User: The target is phosphoribosylformylglycinamidine synthase subunit PurQ, from Alphaproteobacteria.

Target sequence: MQYLGFLFGDYLRVGAIAANSPICNSIISHAERGGYIVGICNGFQILTETGLLPGALLRNSGLKYICKTVDLNVETANSIFTNKYNLSNVIRLPIAHHDGNYNADVSDIEKMRDQDLIAFSYCDNPNGSIENIAGILSSNRRVLGMMPHPERASEKAHGNLDGVGFFKGLVEAVSTT

Starting minibinder: RKIKDLEDKLLIVMTLTPVDPDPDEEDDDDYLKIYPDPEKDDNTRIFEFKLNGERYRATVIVV

Predicted structure:
Amino acid sequence: MQYLGFLFGDYLRVGAIAANSPICNSIISHAERGGYIVGICNGFQILTETGLLPGALLRNSGLKYICKTVDLNVETANSIFTNKYNLSNVIRLPIAHHDGNYNADVSDIEKMRDQDLIAFSYCDNPNGSIENIAGILSSNRRVLGMMPHPERASEKAHGNLDGVGFFKGLVEAVSTT
Amino acid sequence: RKIKDLEDKLLIVMTLTPVDPDPDEEDDDDYLKIYPDPEKDDNTRIFEFKLNGERYRATVIVV
Repeated sequence: MQYLGFLFGDYLRVGAIAANSPICNSIISHAERGGYIVGICNGFQILTETGLLPGALLRNSGLKYICKTVDLNVETANSIFTNKYNLSNVIRLPIAHHDGNYNADVSDIEKMRDQDLIAFSYCDNPNGSIENIAGILSSNRRVLGMMPHPERASEKAHGNLDGVGFFKGLVEAVSTT
Repeated sequence: RKIKDLEDKLLIVMTLTPVDPDPDEEDDDDYLKIYPDPEKDDNTRIFEFKLNGERYRATVIVV
């Protein structure tokens, strides 16, 4: 592996290059100060490349761009990102990506299950993500990476408000403490 | 009217689509808006939303 091994292969070039940039340094610095971080879609990919979250996002298993609304399970309510949802609910959020196929080592998956760090999972897996994982938390629960777009299901004009609970919980927790 | 700044506590990292519907703001409606910060580079945006009559602002890093 050459000195550019941080790139994890050709399809990760932009993300890994960003990992050594002022932008990624700002993200890492925010996390080190104990700040909360949400990475959505490409933002999730950046968080895995910085090492703030485990795993990697790979090309979709069907090798196609996917743009649709998907059904998601909420896997934990023990986070500021999920505590406005009921665990028995299925929420609907849009996805739009070519590289949404989440993959992680077995040991990372076991750790995430043991520590309740899987936040969202696909009801019908659209992209090949291991264990149907759609979103994960860091060990300190202050960093969330997710492929679905809650910001596109948070206003009347979107026709779907299932993302509203996400933003309400996030802001209430952060602004009151 | 003051906007609560969450910049020190919350960071959002995302890609923006080229076209987002921007519904008209009504007097008492909650909203979510993402728009450029004229004082910062092209890689940042302001995430502003209104919840129960209060407005919040956080940083979006566009990737």

Model: All structures and outcomes here are computed predictions, not measurements, and real binding may differ.

User: The starting binder has no reliable pose, so its Ile61 has no known partners. Tell me plainly whether I61T helps or harms predicted binding.

Model: It harms it. The variant has no reliable pose either, so contacts cannot explain why.

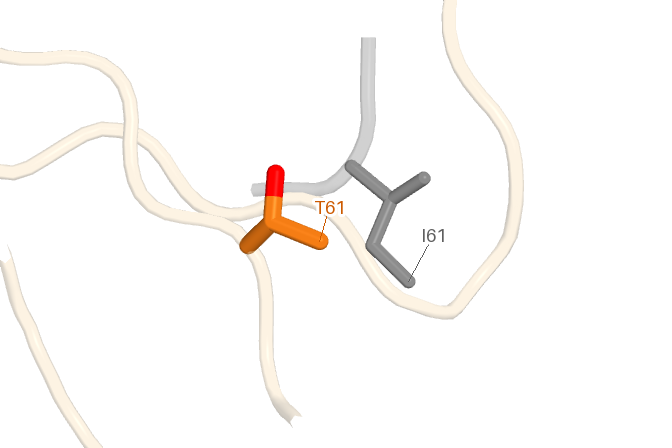
I61T, old binder overlaid on the new pose, with the old side chain gray and the new orange; target residues, blue elsewhere, are too distant to draw. Only one of the repeated predictions is pictured each time, with dashes for its possible hydrogen bonds; the text follows the consensus of the predictions, so the two can differ.

User: Might V63Y, at a binder loop position with equally uncertain contacts, be expected to bind more poorly?

Model: Yes, poorer binding is expected. The placement stays unresolved, and so does the cause.

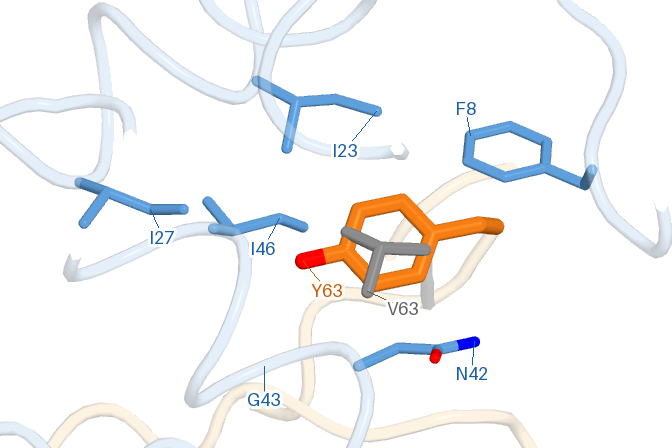
V63Y, with target residues including Ile23, Asn42 and Ile46.

User: The binder's loop residue Lys9 also lacks dependable contacts. Does K9P hurt or help in the predictions?

Model: It hurts. Proline restricts the backbone, but there is no trustworthy pose to link that to the loss.

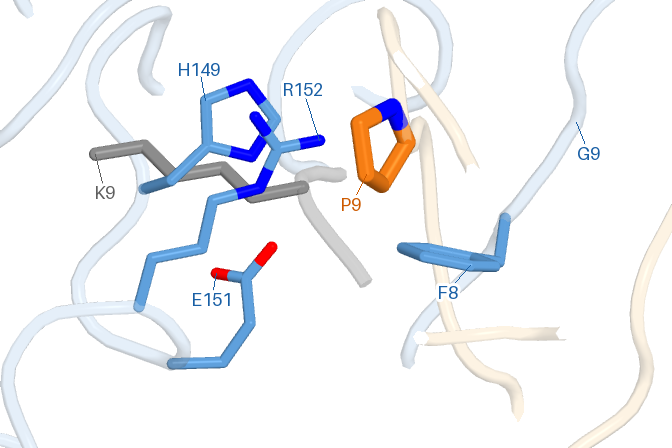
K9P, old binder overlaid on the new pose, with target residues including His149, Glu151 and Arg152.

User: Say whether L10E raises predicted binding. Leu10, in the binder's first strand, has no assignable partners.

Model: It doesn't; it lowers it. Charge may be unwelcome here, though the pose remains uncertain. The starting design is still the parent.

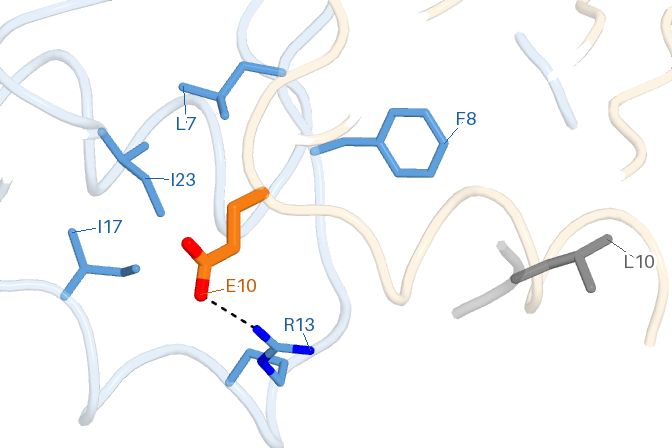
L10E, old binder overlaid on the new pose, with target residues including Leu7, Phe8 and Arg13.

User: D30N changes the binder's second strand, where Asp30's contacts are unknown. Does it help or harm modelled binding?

Model: It helps, and this design becomes the parent. A credible pose appears, with Asn30 grazing the target's Glu155. Removing a negative charge may ease repulsion there.

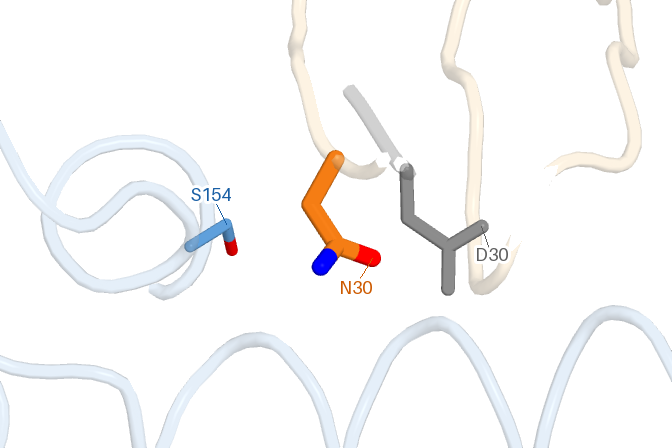
D30N, with the target's Ser154.

User: The binder's loop residue Thr15 hydrogen-bonds to the target's Asn42. Might T15D be expected to bind more poorly?

Model: No; it is predicted to bind far better and becomes the parent. Asp15 rests against the target's Cys41 and Asn42 and forms a salt bridge with Arg152, while the binder's Ile34 meets the target's Glu151. Local fit and complementary charge probably both contribute.

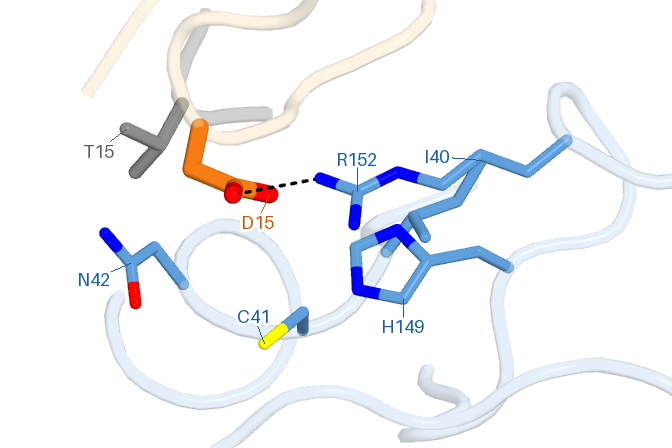
T15D, with target residues including Cys41, Asn42 and Arg152.

User: Ile61, in the binder's fourth strand, now brushes the target's helical Ile23, Ser26 and Ile27. Say whether I61V hurts or helps predicted binding.

Model: Neither, so the parent stays. Val61 sits against both isoleucines, and the binder's Ile34 leaves the target's Glu151. A smaller hydrophobic side chain seems adequate.

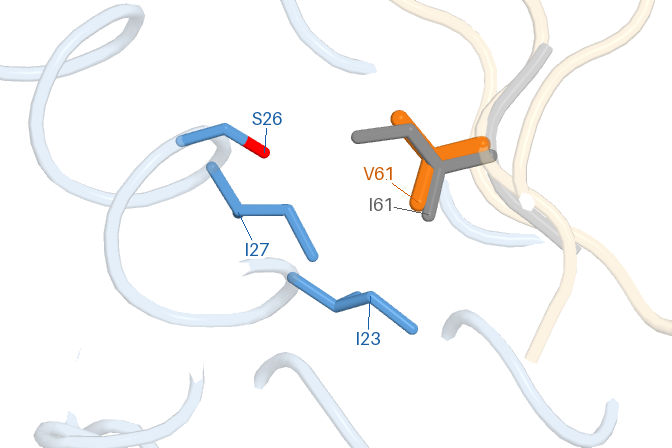
I61V, with the target's Ile23, Ser26 and Ile27.

User: The binder's loop residue Asn52 makes no lasting target contact. Does N52D raise predicted binding?

Model: It doesn't; it lowers it sharply. Asp52 also lacks a steady partner. The binder's Phe49 loses the target's Lys168 and its Ile34 loses Glu151, although its Leu6 gains Val171. Repulsion from the target's nearby Glu172 is one possible cause.

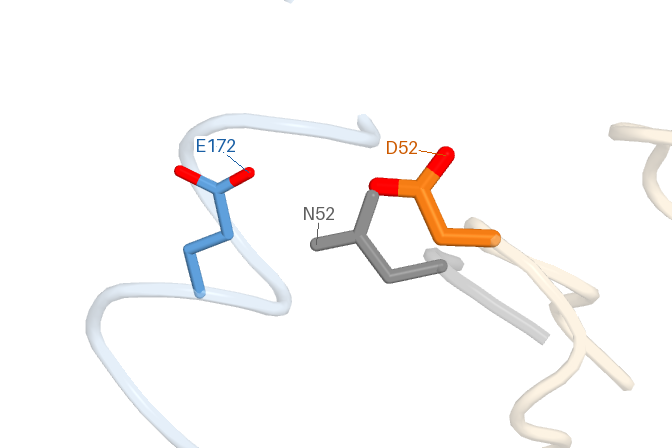
N52D, with the target's Glu172.

User: In the binder's third strand, Phe47 lies against the target's Phe167 and Val171, and Leu51 against Lys168, Val171 and Glu172. Plainly, do F47M and L51I together help or harm?

Model: They harm predicted binding greatly. Met47 keeps only Phe167, Ile51 keeps only Lys168, and the pose shifts, breaking contacts made by the binder's Lys9, Asp15 and Phe49. Poorer coverage of this target helix is a likely cause, but neither substitution can be singled out.

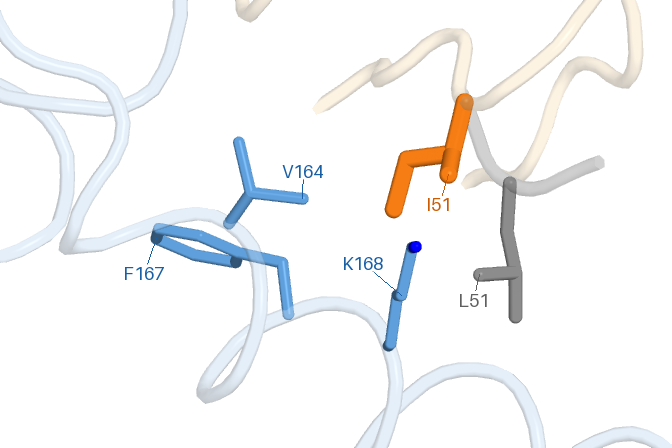
L51I, old binder overlaid on the new pose, with the target's Val164, Phe167 and Lys168.

User: Lys33, in the binder's second strand, has no steady target partner. Would you expect K33R to bind more poorly?

Model: No; predicted binding is similar, and the parent stays. Arg33 keeps the charge and likewise finds no lasting contact.

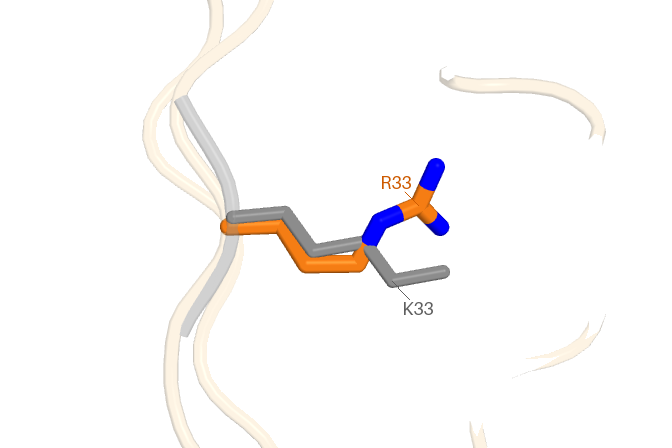
K33R, with no target residue near enough to draw.

User: The binder's neighbouring Leu32 nestles against the target's Glu151, Ser154 and Phe167. Does L32V together with K33R hurt or help?

Model: The pair hurts predicted binding. Val32 keeps those partners, and Arg33 forms a salt bridge with the target's Glu155. However, the binder's Asp15 loses its bridge to Arg152, and its Lys9 loses a hydrogen bond to the target's Thr177 backbone. Such losses may outweigh the gain.

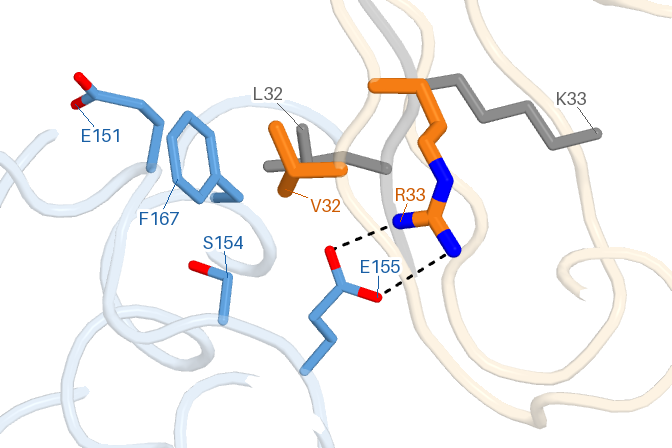
L32V and K33R, with the target's Glu151, Ser154, Glu155 and Phe167.

User: In the parent, Leu10 contacts the target's Tyr36 and Leu170. Say whether L10I raises computed binding.

Model: It doesn't; it lowers it greatly. Ile10 keeps Leu170 but trades Tyr36 for Val174. New backbone hydrogen bonds appear elsewhere, while the binder's Leu6, Lys9 and Asp15 lose contacts. Branching closer to the backbone may change how this strand seats.

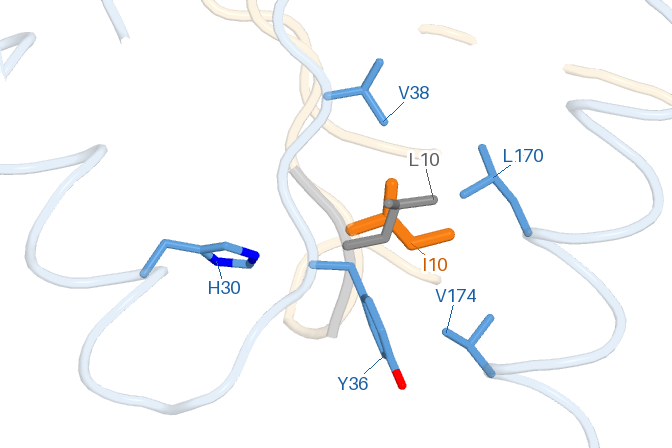
L10I, with target residues including Tyr36, Leu170 and Val174.

User: Return to the binder's Leu32, against the target's Glu151, Ser154 and Phe167. Does L32V alone help or harm?

Model: It harms predicted binding severely. Val32 loses Glu151, and contacts from the binder's Lys9, Asp15 and Phe49 also break. Leucine's longer reach seems to support the surrounding interface.

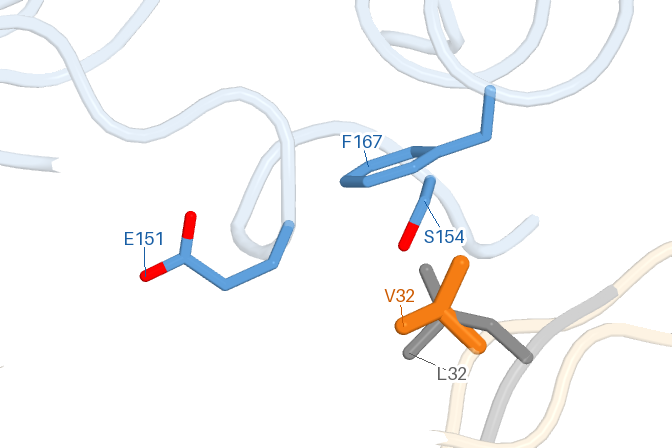
L32V, with the target's Glu151, Ser154 and Phe167.

User: The binder's loop residue Leu16 just reaches the target's Arg152. Might L16P combined with L32V bind more poorly than the parent?

Model: Yes, poorer binding is expected. Pro16 grazes the target's Asn42, while Val32 retains leucine's partners and adds a backbone hydrogen bond to Glu155. Like K33R, L16P appears to soften valine's cost without erasing it.

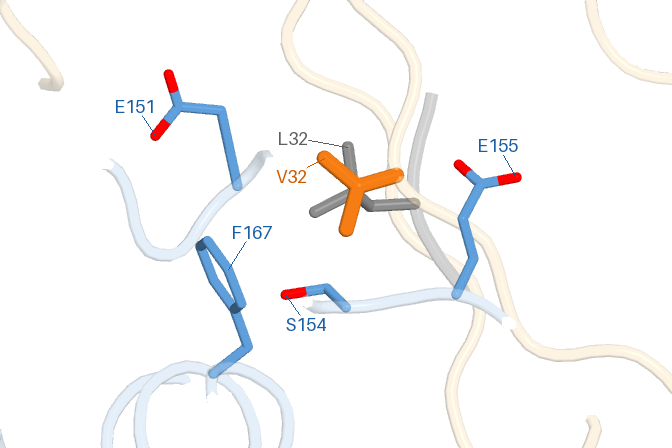
L32V, with the target's Glu151, Ser154, Glu155 and Phe167.

User: Tyr31, in the binder's second strand, leans on the target's Val164, and Ile61 skims Ile23, Ser26 and Ile27. Say whether Y31I with I61L hurts or helps.

Model: The pair helps predicted binding, giving a new parent. Ile31 has no steady target contact, and Leu61 skims the same residues. The binder's Asp15 salt bridge, Lys9 bond to Thr177 and Ile34 contact with Glu151 all disappear. The contacts don't explain the gain, and neither substitution can take sole credit.

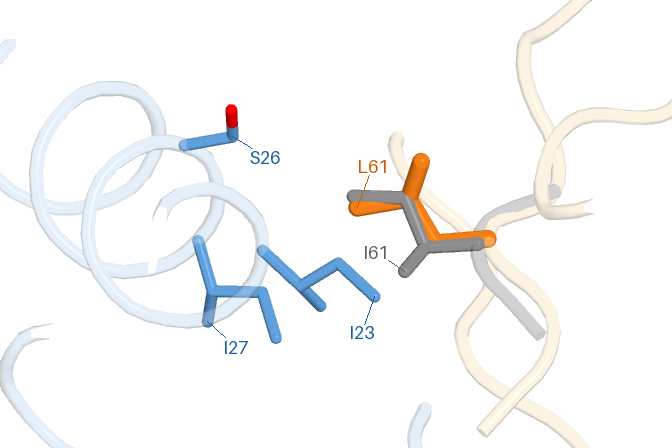
I61L, with the target's Ile23, Ser26 and Ile27.

User: Tyr56, in the binder's fourth strand, covers the target's Val171 and Ser175. Does Y56I raise predicted binding?

Model: No, it lowers it steeply. Ile56 reaches only Val171. The binder's Asp15 and Val63 also lose hydrogen bonds to the target's Asn42, and its Asn30 leaves Val164. The aromatic ring probably spans this helix surface better.

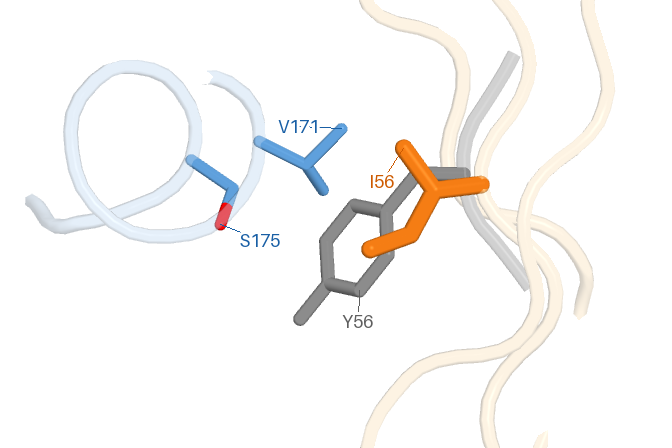
Y56I, with the target's Val171 and Ser175.

User: The binder's loop residues Arg1 and Glu26 have no persistent target contacts. Tell me plainly whether R1Q with E26N helps or harms.

Model: It harms predicted binding greatly. Neither new residue engages the target steadily, yet the same links to the target's Asn42 and Val164 vanish. Direct contacts don't reveal why, or which substitution matters.

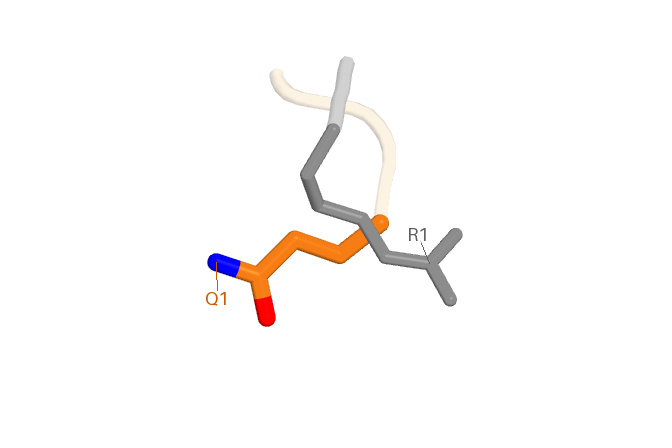
R1Q, old binder overlaid on the new pose, with no target residue near enough to draw.

User: Which design comes out best, and what does this target want?

Model: The best carries T15D, D30N, Y31I and I61L. It has a confidently modelled interface and is predicted to bind far better than the start.

Its sequence: RKIKDLEDKLLIVMDLTPVDPDPDEEDDDNILKIYPDPEKDDNTRIFEFKLNGERYRATVLVV

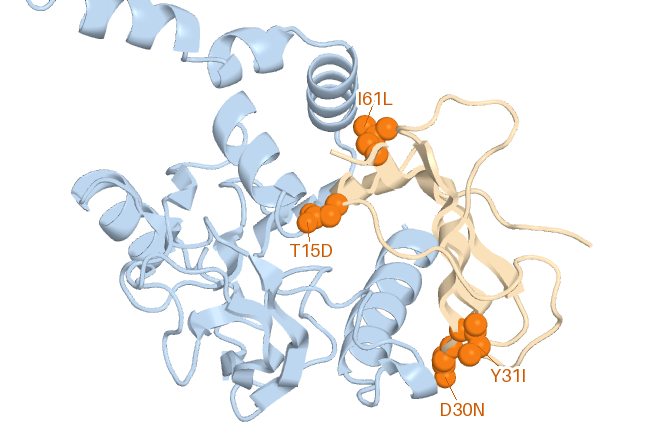
The final complex, target pale blue and binder pale orange, with side chains that differ from the start as orange spheres.

The predictions favor a binder whose Lys9, Leu11 and Val13 pair through their backbones with the target strand from Tyr36 to Ile40. Hydrophobic side chains cover the target helix from Phe167 to Ser175: the binder's Leu6, Leu10, Leu32 and Leu51, and its aromatic Phe47, Phe49 and Tyr56.

They also favor aspartate at binder position 15, beside the target's Cys41 and Asn42, although its salt bridge is absent from the best design. Neutral asparagine suits position 30, and position 61 accepts several aliphatic side chains.

They argue against beta-branched replacements at binder positions 10, 32 and 56, against F47M with L51I, and against negative charge at 10, 30 or 52. Even loop residues without steady target contacts can be costly to change, as with N52D or the R1Q and E26N pair.